# Editing a nanobody against a bacterial rhodanese domain protein

The nanobody covered a surface of a bacterial rhodanese domain-containing protein where short helices meet loops, mixing aromatic and aliphatic side chains with charged groups and exposed backbone.

Target sequence: MKKVIELTPEQANEKIQQNNQVLFLDVRSCVEYKFVGHAVGSILVPWMDDPEWEVNPRFCHTVSALLVDRFDPLDAEIILICRSGSRSLDAGNALLKKGFKNISHITTGFEGHLDALKQRGNLDGWCYDDLPWEQC

Starting nanobody: EVQLVESGGGLVQPGGSLRLSCAASGYKYIPSNKGWYRQAPGKGREFVAAIMGRRLTNYADSVKGRFTISRDNSKNTVYLQMNSLRAEDTAVYYCAALDDDTPEKVYWGQGTQVTVSS

Predicted complex (target, then binder):
Amino acid sequence: MKKVIELTPEQANEKIQQNNQVLFLDVRSCVEYKFVGHAVGSILVPWMDDPEWEVNPRFCHTVSALLVDRFDPLDAEIILICRSGSRSLDAGNALLKKGFKNISHITTGFEGHLDALKQRGNLDGWCYDDLPWEQC
Amino acid sequence: EVQLVESGGGLVQPGGSLRLSCAASGYKYIPSNKGWYRQAPGKGREFVAAIMGRRLTNYADSVKGRFTISRDNSKNTVYLQMNSLRAEDTAVYYCAALDDDTPEKVYWGQGTQVTVSS
Repeated sequence: MKKVIELTPEQANEKIQQNNQVLFLDVRSCVEYKFVGHAVGSILVPWMDDPEWEVNPRFCHTVSALLVDRFDPLDAEIILICRSGSRSLDAGNALLKKGFKNISHITTGFEGHLDALKQRGNLDGWCYDDLPWEQC
Repeated sequence: EVQLVESGGGLVQPGGSLRLSCAASGYKYIPSNKGWYRQAPGKGREFVAAIMGRRLTNYADSVKGRFTISRDNSKNTVYLQMNSLRAEDTAVYYCAALDDDTPEKVYWGQGTQVTVSS
């Protein structure tokens, strides 16, 4: 049984830098991607978004469409990121159920986990690890 | 009710400095993500600077090295220190914050005018 592979932000960035064929997907909402910012090189494919805030029924279809020109799209290395790891795990499991074979997610996400004061960006995450990110 | 109130705008000569403040109220917790946007007459609203958590900052290329965003969580206030001001910095400056519980909702202040002119 295949599982979503767990990566730190630095491990994921290393894989992305070493292989330009990695599909790096941000599965957060459009507002999060644009306003909060996103990892450089990530493509937005929301797992959930406004206004429904429900799992996107076309999520796996959209991912497949990004790979239409590949010889073996189910073997593509896909790395997922969300806010702090929950949505990316769920999205990764959905892709595994559809037959994708090489799915990883960044366990601490883009913003990271809440600290004792209910703030993100102070404990872990892509931004906390000083990896490249930008705003739209 | 969440409210963001900007202050510190005004008229300044080219090369001058201003410090904008944005005081926030009505939040249950201090938002992780706050930022500044600006809008010149006849143009769209554009990103200026953002802060995530205590110290993670990002800037538009046009303001890097001249503007510094900071925050004081004890006052629930975010600041924009603007140095080496230029005519093209003339705009209404808006404070914005993302609600951590509803990540699709951005709260905006009413704006403060910054005018850079001789």

Residues are numbered sequentially along each chain, not by an antibody scheme. Structures and outcomes alike were computed: a prediction, not an assay, decided each verdict. A script made each variant from the incumbent, the best design so far, and its edits were kept only if it outranked that design. All edits were to the binder.

## 1. Y29→Q and G53→Q

The first variant carried Y29→Q in CDR1 and G53→Q in CDR2. Predicted verdict: strongly destabilizing for binding. Binder Y29 had rested against target K118, while binder G53 made a backbone-to-backbone hydrogen bond with target R120. The variant could not be placed reliably, leaving it unclear whether losing the ring or enlarging the glycine mattered more.

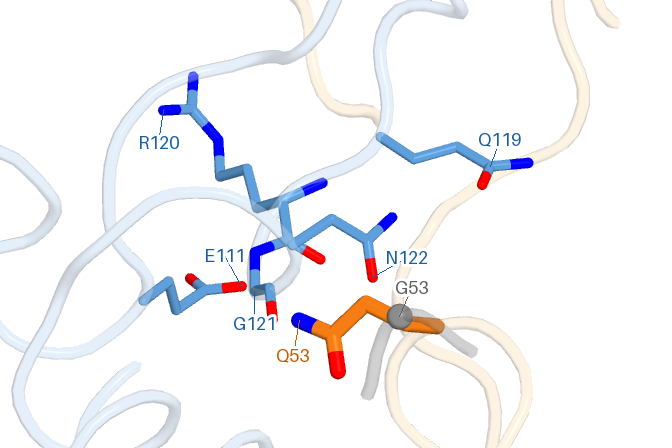
G53→Q near target Q119, R120 and G121, with the old side chain gray, the new one orange and target residues blue. These views use one predicted model apiece and draw its polar contacts as dashes; a bond that most other predictions lack is treated as absent in the text.

## 2. R54→G

For predicted binding, R54→G in CDR2 was harmful. The arginine had formed a salt bridge with target D115, lain against target N122 and hydrogen-bonded to it through the backbone. Glycine only grazed N122. Binder I30 gained a backbone hydrogen bond to target Q119, apparently too little to replace the charge pair and the long side chain.

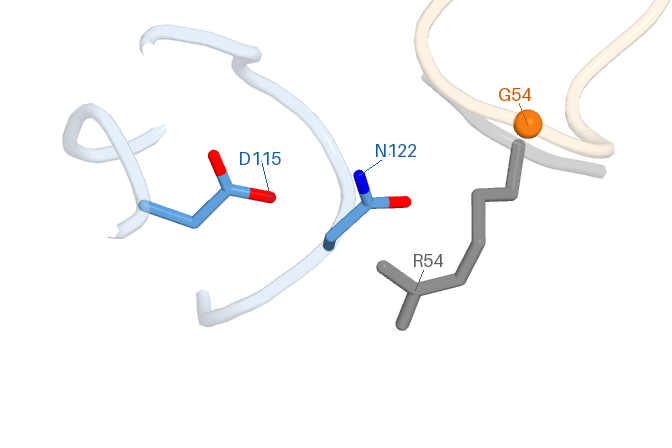
R54→G beside target D115 and N122.

## 3. M52→F and R54→G

The variant with M52→F and R54→G, both in CDR2, looked like a far worse binder than the incumbent in the prediction. Binder M52 had nestled among target F110, E111, G121, C127 and W133, and the variant had no dependable placement. Since R54→G alone cost less, phenylalanine probably added to the damage, its rigid ring fitting poorly where methionine could bend.

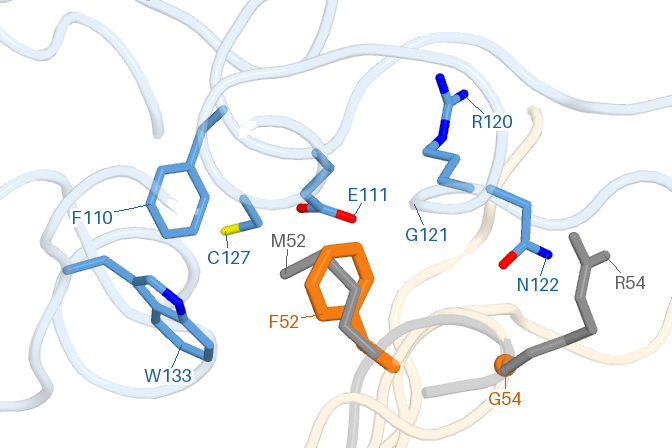
M52→F and R54→G, with target F110, E111, N122, C127 and W133.

## 4. P31→Y and A97→V

This variant combined P31→Y in CDR1 with A97→V in CDR3. Computed verdict: strongly destabilizing for binding. Binder P31 had only brushed target Q119, and binder A97 target F35, and the new complex was too uncertain to read. Such light contacts did not explain the loss, though either larger residue might have altered its loop.

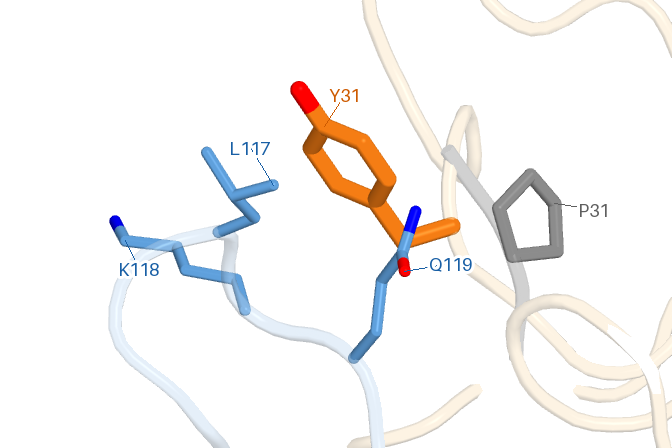
P31→Y near target L117, K118 and Q119.

## 5. R54→I and N58→D

For modelled binding, R54→I with N58→D in CDR2 was very harmful. No trustworthy arrangement emerged. Isoleucine could not reproduce the arginine's salt bridge with target D115. Binder N58 had leaned on target W133 and hydrogen-bonded to target Q135, and aspartate put a charge there while removing a donor. Both edits may have contributed.

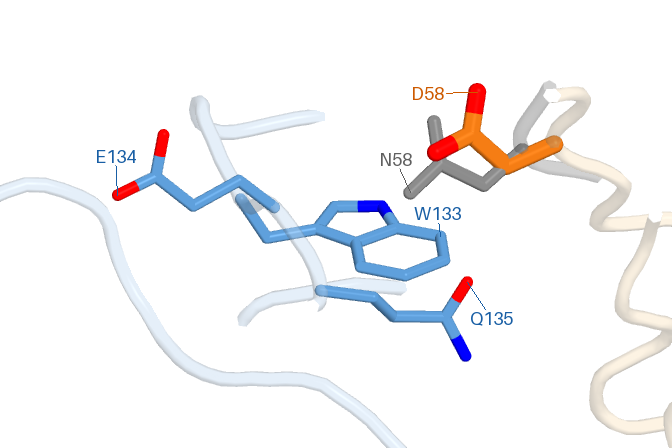
N58→D beside target W133, E134 and Q135.

## 6. V106→N

The V106→N variant, edited in CDR3, was predicted to bind far worse than the incumbent. Valine had sat against the ring of target F35, as did binder Y37, A96 and L98. With asparagine, the binder's position became uncertain. An amide gives up water when buried, and this greasy patch probably offered no hydrogen bond in return.

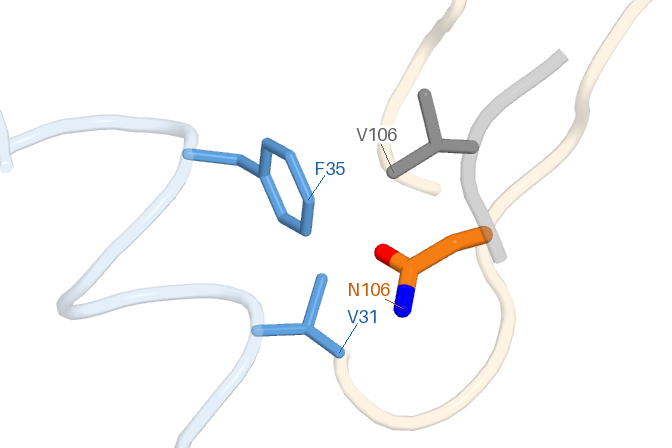
V106→N facing target V31 and F35.

## 7. N58→S and D99→S

Here the edits were N58→S in CDR2 and D99→S in CDR3. Predicted verdict: destabilizing for binding. The shorter binder S58 still met target W133 but lost the hydrogen bond to target Q135. Binder S99 made a backbone hydrogen bond to target R83, which aspartate had only skimmed. Either the lost bond or the lost negative charge near R83 could have outweighed that gain.

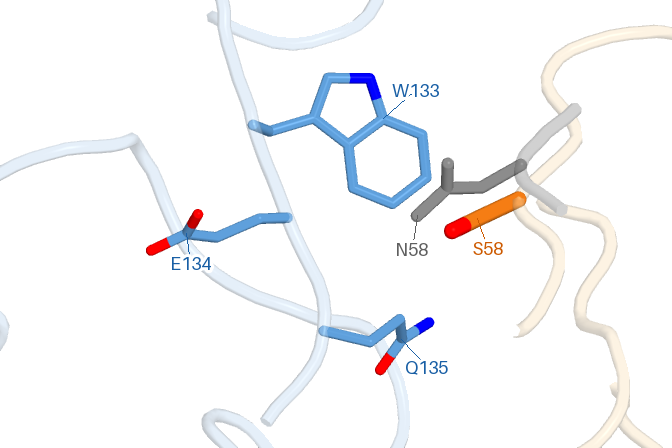
N58→S with target W133, E134 and Q135.

## 8. A97→K

For computed binding, A97→K in CDR3 was very harmful. Alanine had made only glancing contact with target F35, and the lysine variant yielded no credible complex. Together with the earlier valine variant, this suggested little room at binder position 97, whose neighbors A96 and L98 both pressed on F35.

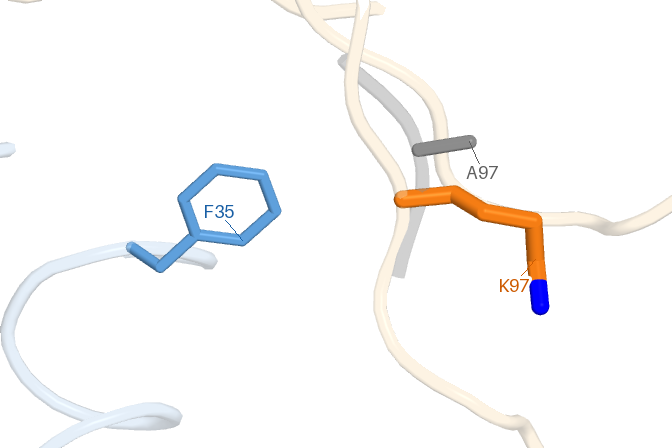
A97→K near target F35.

## 9. S32→R and G53→E

The variant with S32→R in CDR1 and G53→E in CDR2 looked, by prediction, like a much worse binder than the incumbent. Both original residues had hydrogen-bonded to the backbone of target R120, and the serine also lay against that residue. No reliable placement remained. Long, charged side chains plausibly prevented so close an approach.

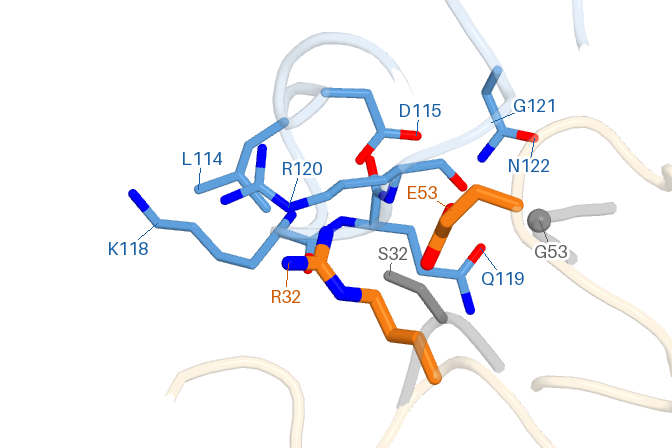
S32→R and G53→E laid onto the earlier design's pose, near target K118, Q119 and R120.

## 10. N33→Q and L56→I

This variant paired N33→Q in CDR1 with L56→I in CDR2. Predicted verdict: stabilizing for binding. Binder Q33 stayed against target V36 but lost asparagine's hydrogen bond to target E111. Binder I56, branching nearer its backbone than leucine, kept target G121 and C127 and traded Y128 for W133. Binder N73 also gained a hydrogen bond to target Q119. Neither edit could be credited alone, and both passed into the new incumbent.

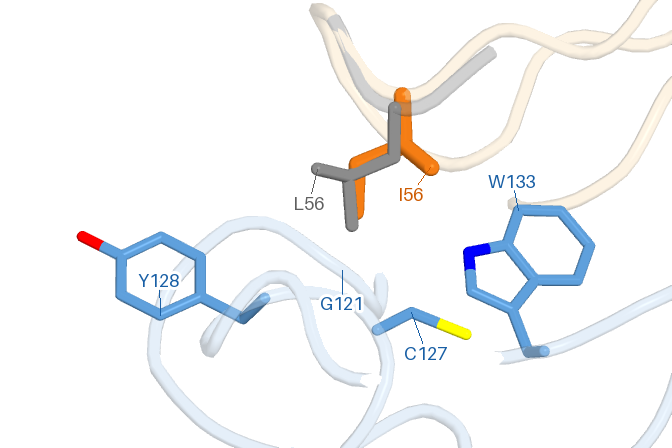
L56→I among target G121, C127, Y128 and W133.

## 11. Q33→R and N58→D

For predicted binding, Q33→R in CDR1 with N58→D in CDR2 was harmful. Binder R33 kept contact with target V36 and added hydrogen bonds to target Q135 and the backbone of F35 and V36. Binder D100 gained a salt bridge with target R120. However, binder D58 lost the bond to Q135, though it still touched target W133, and binder I56 slipped off that tryptophan. The cost of burying new charges may have exceeded the value of the new bonds.

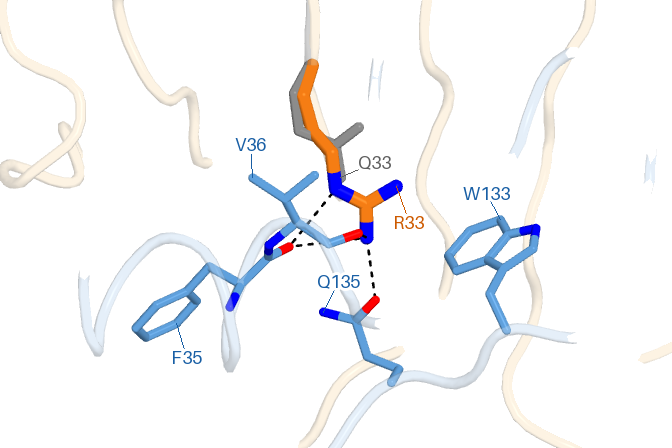
Q33→R with target F35, V36, W133 and Q135.

## 12. S32→T and G53→P

The variant with S32→T in CDR1 and G53→P in CDR2 came out as a far worse predicted binder than the incumbent. Both positions had held the backbone of target R120, and the new complex was unresolved. Threonine retains a hydroxyl but adds bulk, while proline restricts the backbone and lacks an amide hydrogen. Either could have upset that pairing.

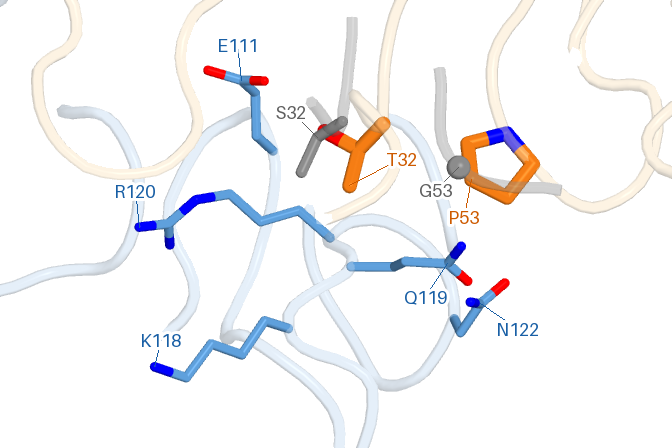
S32→T and G53→P near target Q119, R120 and N122.

## 13. G53→N

The sole edit was G53→N in CDR2. Computed verdict: strongly destabilizing for binding. Asparagine settled against target N122, and the backbone hydrogen bond to target R120 disappeared. Binder N73 lost its bond to target Q119, although binder D100 gained a salt bridge with R120. This isolated position 53: glycine's size or flexibility probably permitted the backbone pairing, which would fit the earlier glutamine, glutamate and proline variants too.

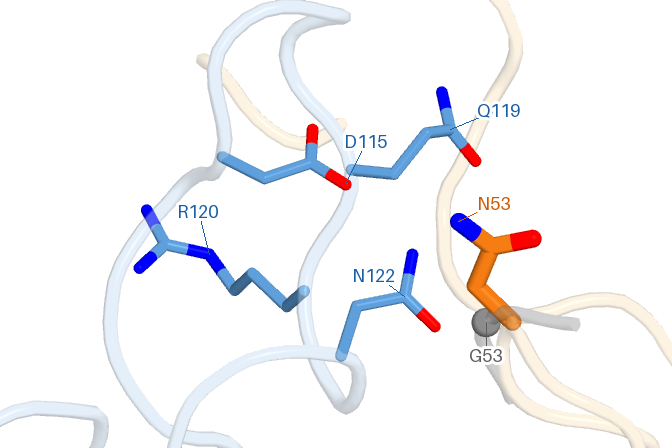
G53→N with target D115, Q119, R120 and N122.

## 14. V106→L

For modelled binding, V106→L in CDR3 was beneficial. Leucine kept valine's contact with target F35 and also reached target V31. Binder D100 formed a salt bridge with target R83, and binder E104 no longer sat near the like-charged target D50. Where asparagine had fared badly, a longer nonpolar side chain seemed to cover the patch more fully. This variant became the incumbent.

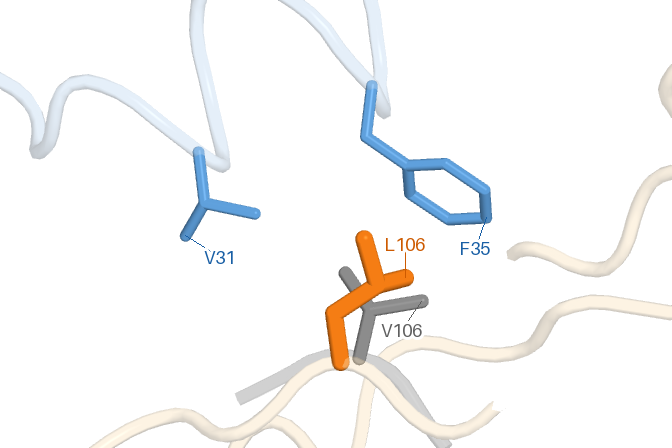
V106→L facing target V31 and F35.

## 15. E104→R and L106→G

The variant with E104→R and L106→G in CDR3 looked like a worse binder than the incumbent when modelled. Binder E104 had hydrogen-bonded to target S29 and lain against target W53 and the like-charged E32. Arginine made salt bridges with target E32 and E111, but gave up S29 and W53 and approached the positive target R83. Binder G106 had no lasting contact with the target. Uncovering target V31 and F35 was a plausible cost, though the charge reversal was not tested separately.

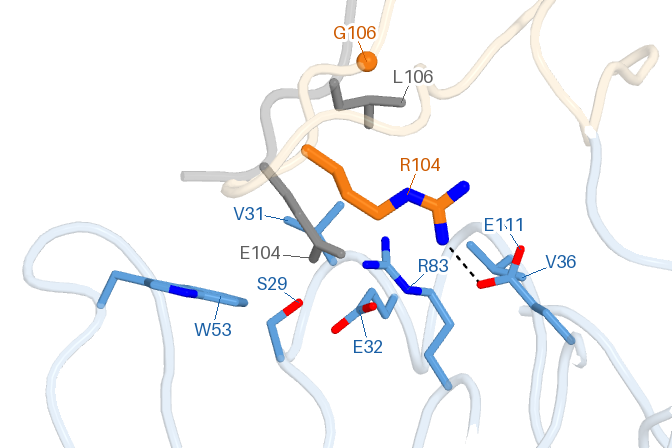
E104→R and L106→G with target S29, V31, E32, W53, R83 and E111.

## 16. S32→A and G53→V

This variant joined S32→A in CDR1 to G53→V in CDR2. Predicted verdict: strongly destabilizing for binding. The binder could not be positioned with any certainty. Alanine removed a hydroxyl suited to bonding with the backbone of target R120, and valine added branched bulk where glycine had paired with that backbone. Since serine was only ever changed alongside glycine, its own importance stayed unknown.

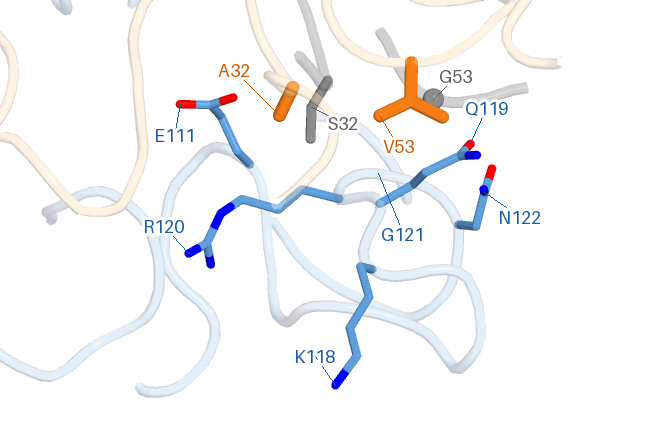
G53→V and S32→A near target Q119, R120 and G121.

## 17. Q33→N and A50→Q

For computed binding, Q33→N in CDR1 with A50→Q in CDR2 was beneficial. Back at its starting identity, binder N33 kept target V36, let go of target F35 and regained the hydrogen bond to target E111. Binder A50 had scarcely reached target Q135, whereas glutamine hydrogen-bonded to it and to the backbone of V36, and lay against target W133. Binder N58 lost its bond to Q135, and binder P31 a backbone bond to target Q119. The longer amide seemed to fill a gap, but the edits shared the credit, and both entered the incumbent.

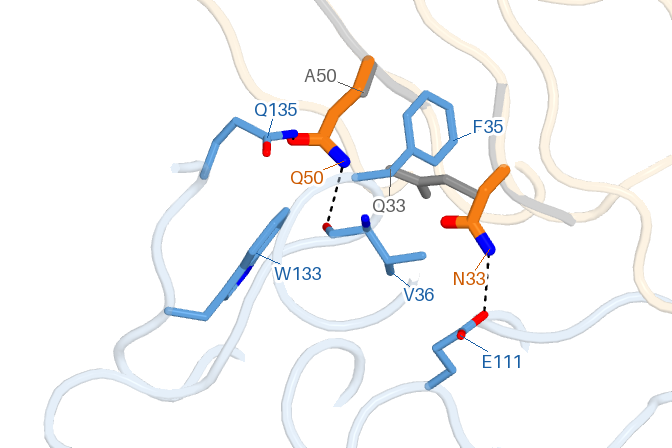
Q33→N and A50→Q with target F35, V36, E111, W133 and Q135.

## 18. Y29→R and T57→W

The variant with Y29→R in CDR1 and T57→W in CDR2 was predicted to bind less well than the incumbent. Tyrosine had rested on target K118, while arginine only grazed K118 and target L114. Binder W57, like threonine before it, hardly met target W133, and binder E104 lost its hydrogen bond to target S29. Exchanging a ring for a positive charge beside a lysine was a plausible cause, though it was not isolated.

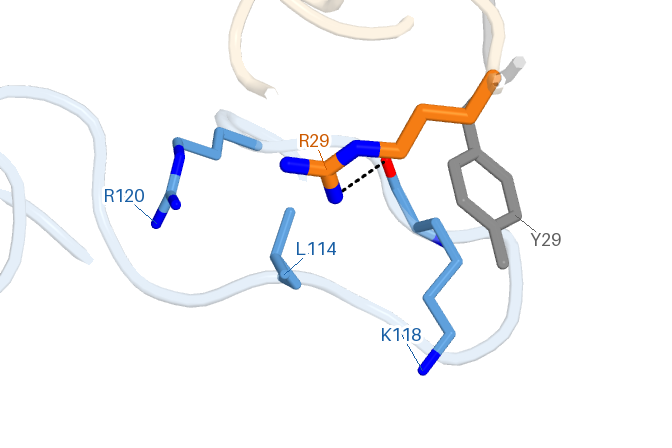
Y29→R near target L114, K118 and R120.

## The resulting design

The best design was variant 17, which differed from the start by A50→Q, L56→I and V106→L. It ranked far above the start in predicted binding, and its interface was modelled with confidence.

Final nanobody: EVQLVESGGGLVQPGGSLRLSCAASGYKYIPSNKGWYRQAPGKGREFVAQIMGRRITNYADSVKGRFTISRDNSKNTVYLQMNSLRAEDTAVYYCAALDDDTPEKLYWGQGTQVTVSS

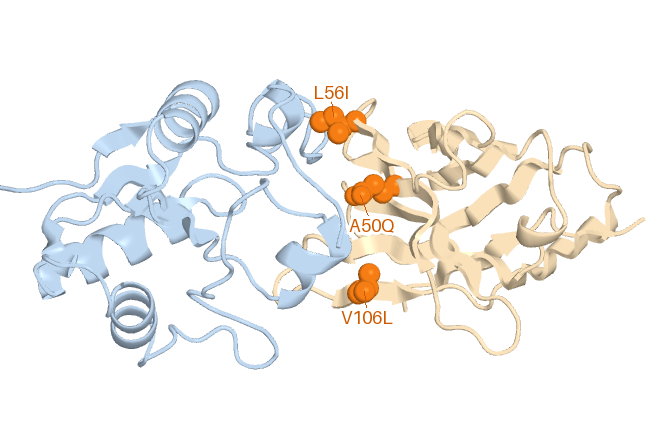
The final complex, with the target pale blue, the binder pale orange and side chains that differ from the start as orange spheres.

## What the target wants from a binder

The predictions favored nonpolar cover over target V31 and F35, supplied by binder Y37, A96, L98 and L106. Leucine did best at 106, and a small residue suited 97. Along the target loop from D115 to N122, they favored glycine at binder 53 for backbone pairing with R120, and arginine at 54 for the salt bridge with D115. Tyrosine at 29 and serine at 32 also held this loop, though neither was tested alone.

Evidence elsewhere came from paired edits. The favored design laid aliphatic binder M52 and I56 against target G121 and C127. It used neutral amides at binder 33, 50 and 58 to meet target V36, E111, W133 and Q135, while binder E104 bonded to target S29 and R83.

The predictions argued most clearly against replacing binder G53, removing the R54 side chain, or introducing lysine at 97 or asparagine at 106. More tentatively, they disfavored a ring at 52 and aspartate at 58. New salt bridges appeared even in variants that ranked lower, so they were no substitute for a close fit.